An exposed phenylalanine lies in the middle of this site, on a helix of a Sel1 repeat family protein from Ectothiorhodospiraceae. A nanobody (VHH) was edited against it, and each variant was compared with the baseline, the best design up to that point. All structures and binding changes here were computed by a model that scored predicted interfaces, and none was measured.

Target sequence: MAQAAYAIGRRYEMGDGVAMQMETAARFYRQAALRGLPEAQHALGFLHATGQGVPRSNELAVSWLQQAAENGHAEAQHNLGVMYAEGRGVEVDYQTAVKWFYQAAINGCGPAREWLESRSDEAITVG

Starting nanobody: QVQLVESGGGLVQPGRSLRLSCAASGYLVNNDVSAWYRQAPGKQRELVASIEYGWWARYADSVKGRFTISRDNGKNTVYLQMNSLKPEDTAVYYCNVDHYGYWGQGTQVTVSS

Predicted structure:
Amino acid sequence: MAQAAYAIGRRYEMGDGVAMQMETAARFYRQAALRGLPEAQHALGFLHATGQGVPRSNELAVSWLQQAAENGHAEAQHNLGVMYAEGRGVEVDYQTAVKWFYQAAINGCGPAREWLESRSDEAITVG
Amino acid sequence: QVQLVESGGGLVQPGRSLRLSCAASGYLVNNDVSAWYRQAPGKQRELVASIEYGWWARYADSVKGRFTISRDNGKNTVYLQMNSLKPEDTAVYYCNVDHYGYWGQGTQVTVSS
Repeated sequence: MAQAAYAIGRRYEMGDGVAMQMETAARFYRQAALRGLPEAQHALGFLHATGQGVPRSNELAVSWLQQAAENGHAEAQHNLGVMYAEGRGVEVDYQTAVKWFYQAAINGCGPAREWLESRSDEAITVG
Repeated sequence: QVQLVESGGGLVQPGRSLRLSCAASGYLVNNDVSAWYRQAPGKQRELVASIEYGWWARYADSVKGRFTISRDNGKNTVYLQMNSLKPEDTAVYYCNVDHYGYWGQGTQVTVSS
């Protein structure tokens, strides 16, 4: 059920065999996200952050990204780190951002690993 | 006024690579979502890739692992690196930086022997 709703949402987001309809994509993503599917929680968070098919809301994006990140979704963990590092939809919290970037890197997120490595180089340079 | 100029298309053999560029003026590409779309003859337009500034990019299943969307904020340009090209990738490719529904002329990519 959740995987099927997610797959339908993907078709409408990407225009795969149907005309692209972002509101429809968001509706199907919400069905899957409410059932705990991390991929759908991440996708819905992306649509809220960008205002595609739903009103733009960084607060709602953080809420959905938080759920996906807690469910181990590496891309959501990275994106949530960005939200905390830059104060998008939450107050800036660099410590929380570092924690989520680290978790994303453990889960195979290349961009998160690069971010952490650049800070390690900076610390070595300064130190 | 927002202007988008796509370039980098061409005729290539299967397995080769192309890099598409979308130079923007009148709009900063780092302020909103950037995306690449494509449309083959007789088919509906489909989303190929999209990226929010600083976030992990999203891709259509048919191109995942082969295509990479990126930005160069200094040049106000969005790129699509297309590796391991297949005949199925033949299409006109369009960029968009804010979902306004403007479609330029695009850049033709043709993958054939």

Residues are numbered sequentially along each chain, without an antibody scheme. The central phenylalanine is the target's Phe46, and all edits are to the nanobody.

## Variant 1: W55N

Trp55, in CDR2, lay against the target's Gly45, Phe46, Ala49, Leu65, Asn79, Val82 and Met83. With asparagine there, the nanobody was expected to be a far weaker binder. The model could not place it reliably, probably because a small polar amide cannot fill this largely hydrophobic pocket.

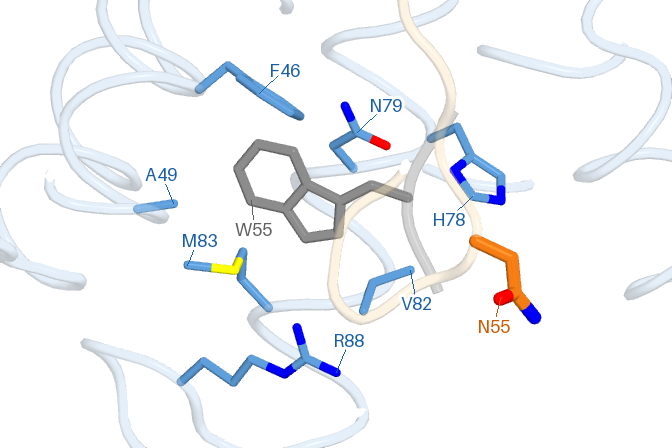
W55N laid onto the baseline's pose, with the old side chain gray, the new one orange and target residues, including Phe46, Val82 and Met83, blue. The close-ups each come from a single predicted structure, whose polar contacts are dashed; a bond that most other predictions lack is treated as absent in the text.

## Variant 2: S50D

Ser50, also in CDR2, only grazed the target's Phe46. Replacing it with aspartate was predicted to be harmful. No dependable pose emerged, though a carboxylate may be costly to bury beside an aromatic ring.

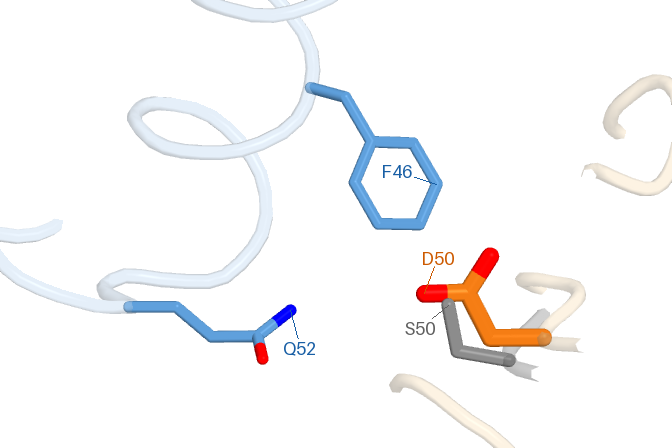
S50D near the target's Phe46 and Gln52.

## Variant 3: R58D

Arg58 of CDR2 formed a salt bridge with the target's Glu13 and rested on Ala43 and Phe46, close to the like-charged Arg10. The aspartate variant was far inferior by the score. Its placement was uncertain, and the reversed charge would presumably repel Glu13.

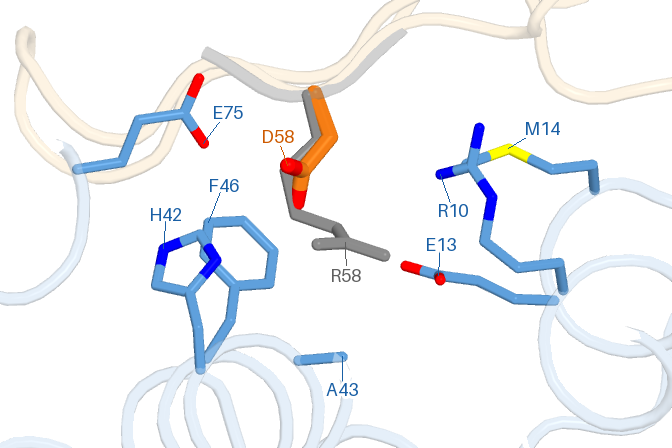
R58D laid onto the baseline's pose, near the target's Arg10, Glu13 and Phe46.

## Variant 4: R58K

Lysine kept the positive charge with which Arg58 paired with the target's Glu13. The edit was expected to hurt badly, and it left no trustworthy pose. Charge alone was apparently insufficient: arginine's flat guanidinium can donate hydrogen bonds in several directions and lie against a ring, which lysine's amine does less well.

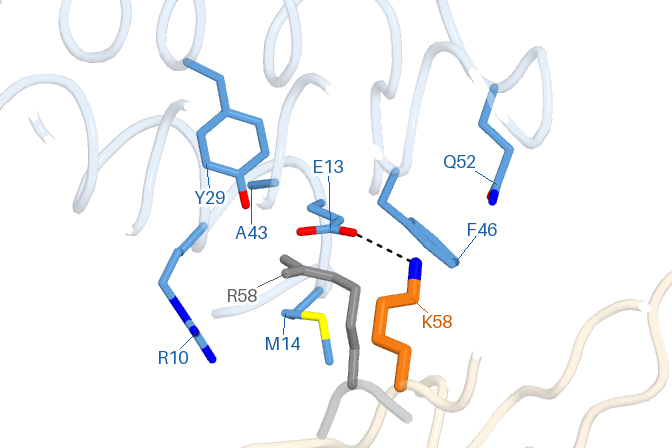
R58K with the target's Arg10, Glu13 and Phe46.

## Variant 5: R58L

Leucine offered a purely nonpolar side chain where Arg58 had touched the target's Ala43, Phe46 and Glu13. It was predicted to be very harmful. The complex was poorly defined, suggesting that hydrophobic packing could not replace arginine's reach and salt bridge.

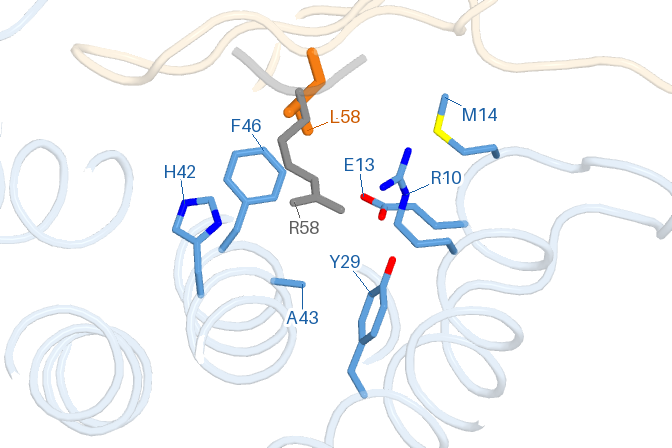
R58L beside the target's Glu13, Ala43 and Phe46.

## Variant 6: Y53W

Tyr53, in CDR2, hydrogen-bonded through its backbone to the target's Arg88. Tryptophan was predicted to be harmless, with no real gain, and the baseline stayed. The new ring lay on the target's Ala49, Asn58, Met83 and Arg88, and the nanobody's Trp56 picked up the target's His42. However, the backbone bond disappeared and Trp55 lost the target's Met83, so gains and losses may have cancelled.

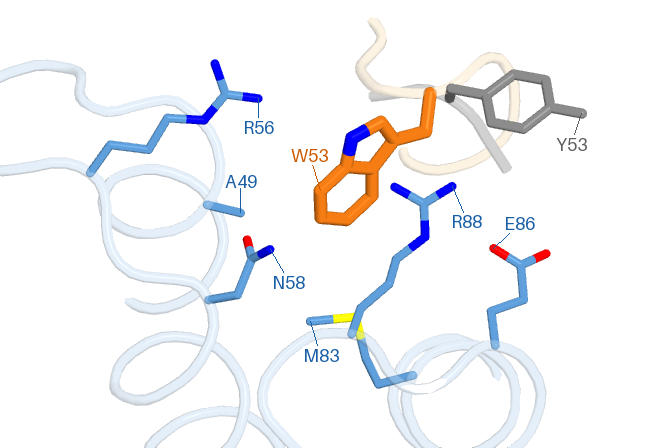
Y53W among the target's Ala49, Asn58, Met83 and Arg88.

## Variant 7: D32E and Y53A

Asp32 of CDR1, which formed a salt bridge with the target's Arg56, became glutamate, while Tyr53, whose backbone bonded to the target's Arg88, became alanine. The pair was about level with the baseline by the score and was not kept. Both interactions survived, and the framework's Gln44 gained contact with the target's Ala19. The tyrosine ring seemed dispensable, as fits a main-chain contact.

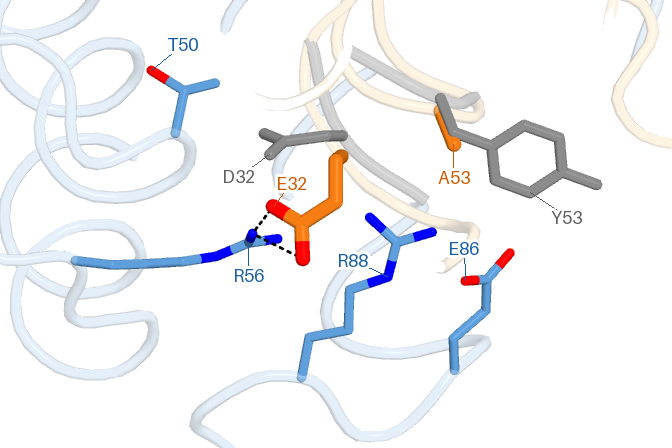
Y53A and D32E near the target's Arg56, Glu86 and Arg88.

## Variant 8: Y53E and Y59W

Tyr53 and Tyr59 of CDR2 made backbone hydrogen bonds to the target's Arg88 and Arg10, respectively. Changing them to glutamate and tryptophan gave what was expected to be a much weaker binder, with no reliable pose. An acid near the target's Glu86 or extra bulk at position 59 could be responsible, but the edits were not tested separately.

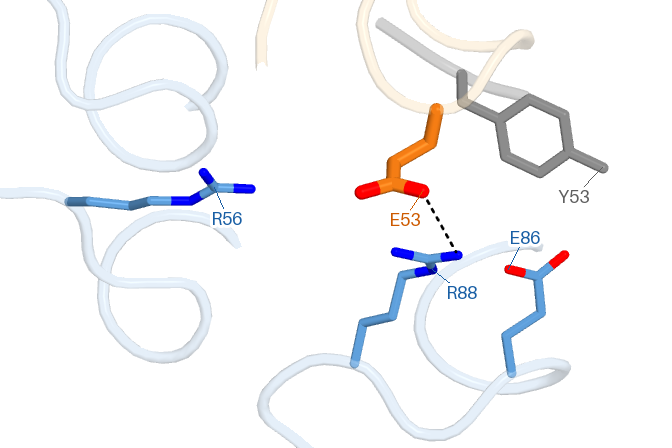
Y53E with the target's Arg56, Glu86 and Arg88.

## Variant 9: R58I

Isoleucine replaced Arg58, the partner of the target's Glu13, Ala43 and Phe46. By the score, this variant was greatly inferior. The model settled on no clear arrangement, and like leucine, this short branched side chain probably had nothing to offer Glu13.

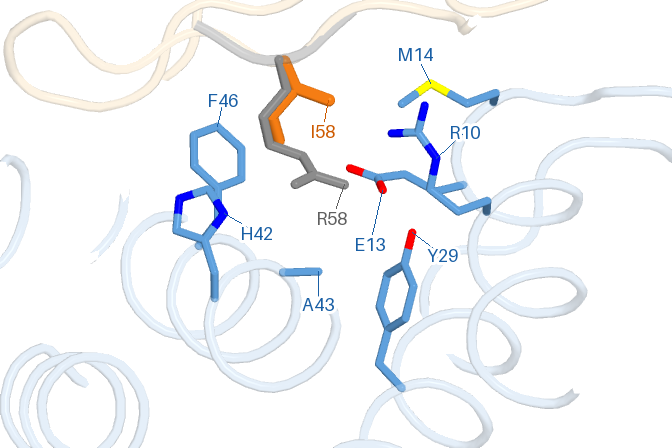
R58I laid onto the baseline's pose, by the target's Glu13, Ala43 and Phe46.

## Variant 10: W56L

Trp56 of CDR2 hydrogen-bonded to the target's Glu75, lay against Glu75, Cys109 and Pro111, and bonded through its backbone to Asn79. Leucine was expected to help, and this variant became the baseline. Leu56 kept the backbone bond and nestled against the target's Glu75, His78 and Pro111. Elsewhere, Gln44 gained the target's Ala19 and Trp55 lost the target's Val82. A compact nonpolar group may fit here more easily than an indole, even without the hydrogen bond to Glu75.

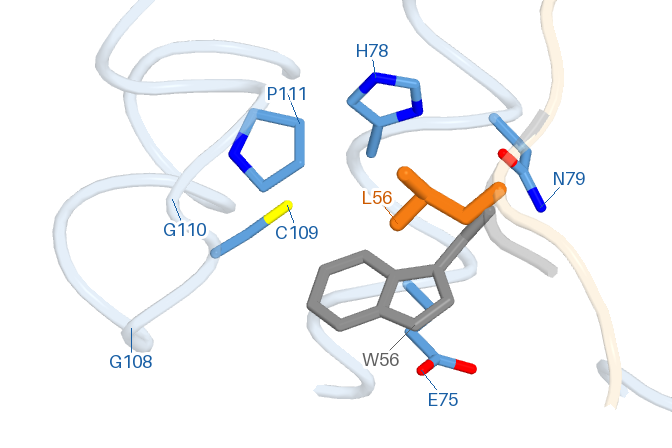
W56L beside the target's Glu75, His78, Asn79 and Pro111.

## Variant 11: W55S and R58D

Serine replaced Trp55, which occupied the pocket around the target's Phe46, Leu65 and Met83, and aspartate replaced Arg58, the partner of the target's Glu13. Together they were predicted to be severely harmful. The nanobody adopted another pose, in which neither new residue touched the target consistently. Both positions had already proved sensitive, so the loss probably reflected both edits.

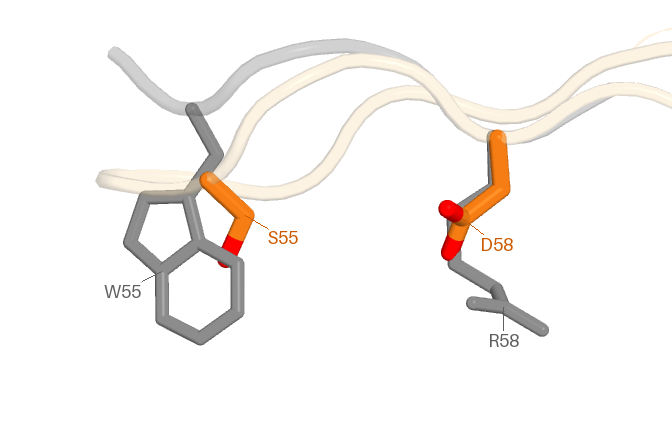
W55S and R58D, with the baseline nanobody overlaid on the variant's pose and no target residues drawn.

## Variant 12: R58Y

Tyrosine put a ring and a hydroxyl where Arg58 had met the target's Phe46 and Glu13. The result was expected to be a far weaker binder. Its pose was unreliable, and a rigid, neutral phenol presumably could not reproduce the salt bridge.

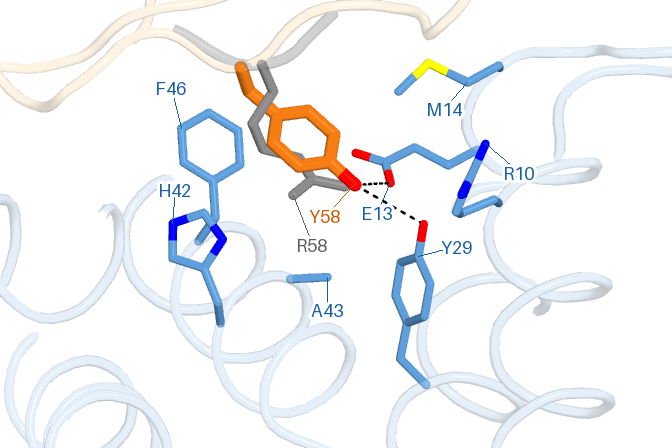
R58Y near the target's Glu13, Tyr29 and Phe46.

## Variant 13: L56N

Leu56, which sat against the target's Glu75, His78 and Pro111, was exchanged for the similarly sized but polar asparagine. This was expected to hurt considerably. Asn56 kept the backbone bond to the target's Asn79, still touched Glu75 and His78, and added a hydrogen bond to His78, but it lost Pro111. Tryptophan and leucine had both reached that proline, so nonpolar contact seemed to matter more than an extra hydrogen bond.

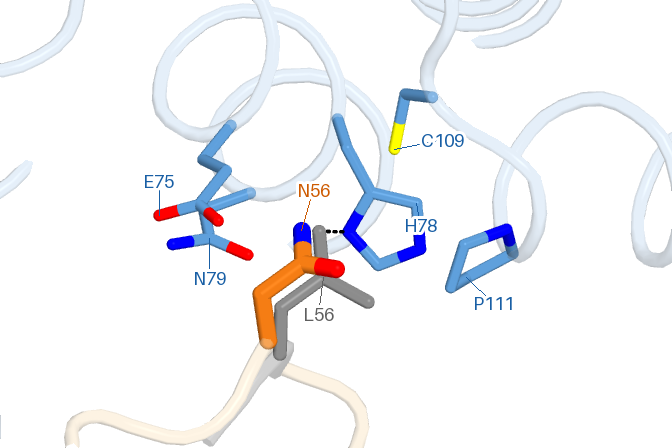
L56N with the target's Glu75, His78, Asn79 and Pro111.

## Variant 14: R58F

Phenylalanine took the place of Arg58, which had lain on the target's Ala43 and Phe46 while pairing with Glu13. The variant was inferior by a wide margin in the score and could not be positioned with confidence. Any ring stacking apparently failed to make up for the lost guanidinium.

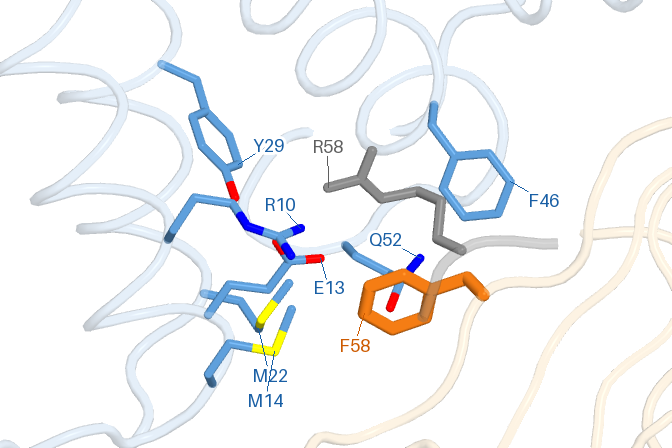
R58F among the target's Glu13, Met14, Tyr29 and Phe46.

## Variant 15: V33L

In the baseline, Val33 of CDR1 touched the target's Thr50. Lengthening it to leucine was predicted to be helpful, and the edit was carried forward. Leu33 reached the target's Phe46 and Gln52 as well as Thr50, probably filling space beside the central ring that valine covered poorly.

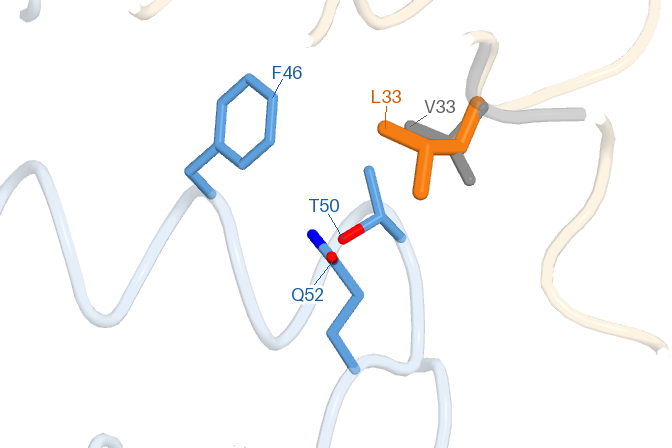
V33L against the target's Phe46, Thr50 and Gln52.

## Variant 16: E52D

The nanobody's Glu52, in CDR2, rested on the target's Phe46 and Thr50 and formed salt bridges with Arg56 and Arg88. Shortening it to aspartate was predicted to make little difference, so glutamate stayed. Asp52 lost the target's Arg56 but kept the packing and the bridge to Arg88, while Tyr53 gained the target's Glu86. Either acid seemed adequate for pairing with Arg88.

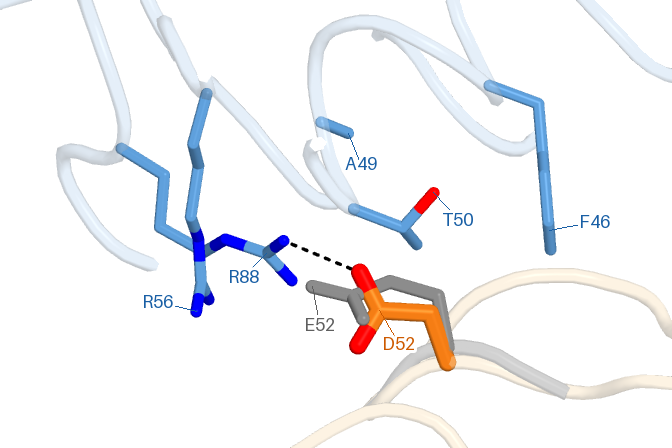
E52D with the target's Phe46, Thr50, Arg56 and Arg88.

## Variant 17: W55Y

Tyrosine supplied a smaller aromatic ring in place of Trp55, which touched the target's Gly45, Phe46, Ala49, Leu65, Asn79 and Met83. A much weaker binder was expected, and no convincing pose was found. The pocket likely needed the indole's full size and shape, and might also have disfavored a buried hydroxyl.

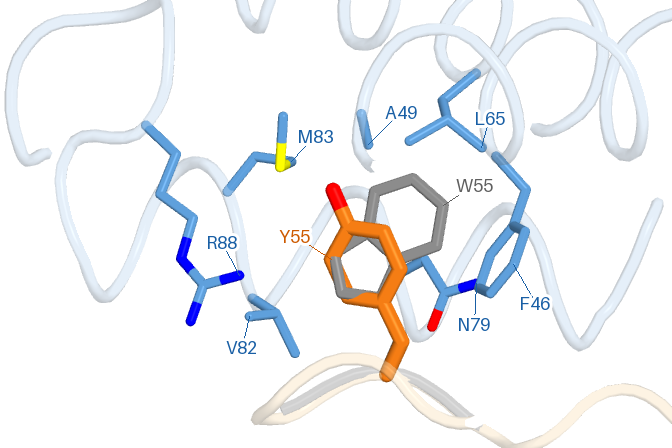
W55Y near the target's Phe46, Leu65, Val82 and Met83.

## Variant 18: S50Q and Y53H

Ser50, which just brushed the target's Phe46, became glutamine, and Tyr53, with its backbone bond to the target's Arg88, became histidine. The combination was superior by the score and became the baseline. Gln50 lay on the target's Phe46 and hydrogen-bonded to Glu13 and Gln52. His53 kept the backbone bond and added a hydrogen bond to the target's Glu86, while the framework's Arg45 lost the target's Met20. A neutral amide can donate to Glu13 where aspartate might have been repelled, but the gain could not be assigned to either edit alone.

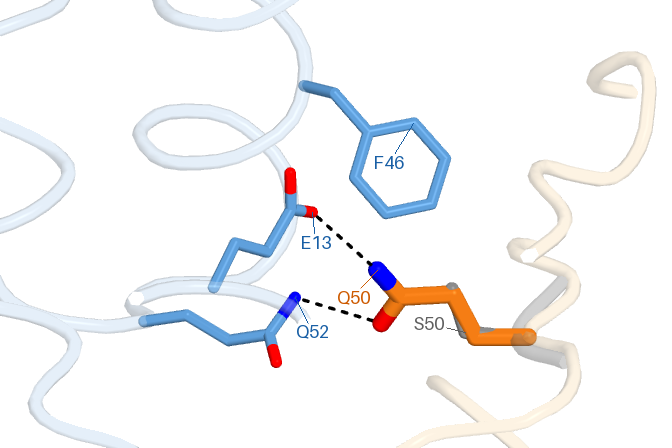
S50Q with the target's Glu13, Phe46 and Gln52.

## Variant 19: R58Y

Tyrosine was tried again on the updated baseline, where Arg58 still met the target's Glu13, Ala43 and Phe46. The edit was predicted to be very harmful. The nanobody shifted to a different pose, and Tyr58 made no lasting contact with the target. Gln50's bond to Glu13 apparently could not substitute for the arginine.

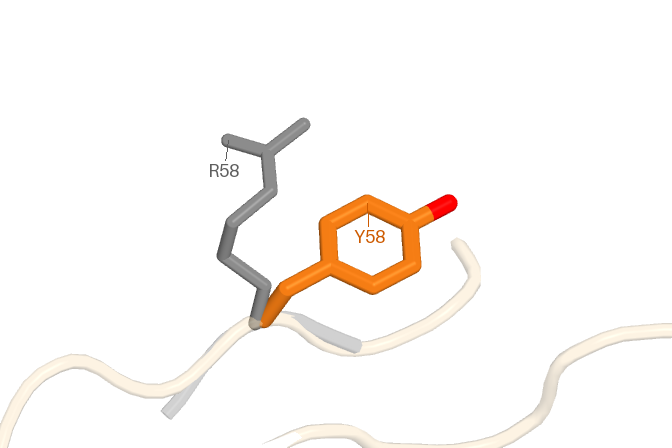
R58Y, with the baseline nanobody overlaid on the variant's pose and no target residues drawn.

## The resulting design

The best design was variant 18, which carried V33L, S50Q, Y53H and W56L. It was expected to be a far stronger binder than the starting nanobody, and its interface was modelled with confidence.

Final sequence: QVQLVESGGGLVQPGRSLRLSCAASGYLVNNDLSAWYRQAPGKQRELVAQIEHGWLARYADSVKGRFTISRDNGKNTVYLQMNSLKPEDTAVYYCNVDHYGYWGQGTQVTVSS

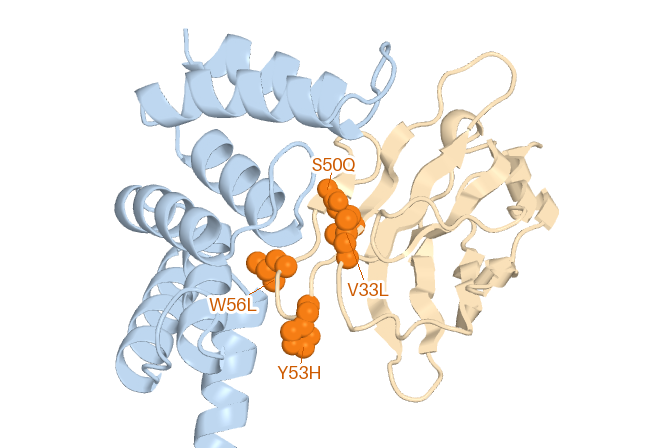
The whole final complex, with the target pale blue, the nanobody pale orange and the side chains that differ from the start as orange spheres.

## What the predictions favored

The predictions favored an interface built around the target's Phe46 and anchored by the nanobody's Trp55 and Arg58. Tryptophan filled the hydrophobic pocket on one side of that ring, while arginine lay against it and paired with the target's Glu13. Every replacement tried at either position was predicted to be very harmful, even tyrosine for tryptophan and lysine for arginine.

Around these anchors, the model preferred leucine at position 33, reaching the target's Phe46, and at position 56, reaching the target's Pro111. It also favored Gln50 and His53 as a pair, supplying hydrogen bonds to the target's Glu13, Gln52 and Glu86. Positions 32 and 52 accepted either acid opposite the target's Arg56 and Arg88, and position 53 tolerated neutral side chains of very different sizes. Framework contacts from Tyr37, Gln44, Leu47 and Asp61 to the target's Met20, Ala19, Met14 and Arg10, respectively, completed the interface but were never edited.

Besides changes to the anchors, the predictions argued against aspartate at position 50, asparagine at position 56, and Y53E combined with Y59W.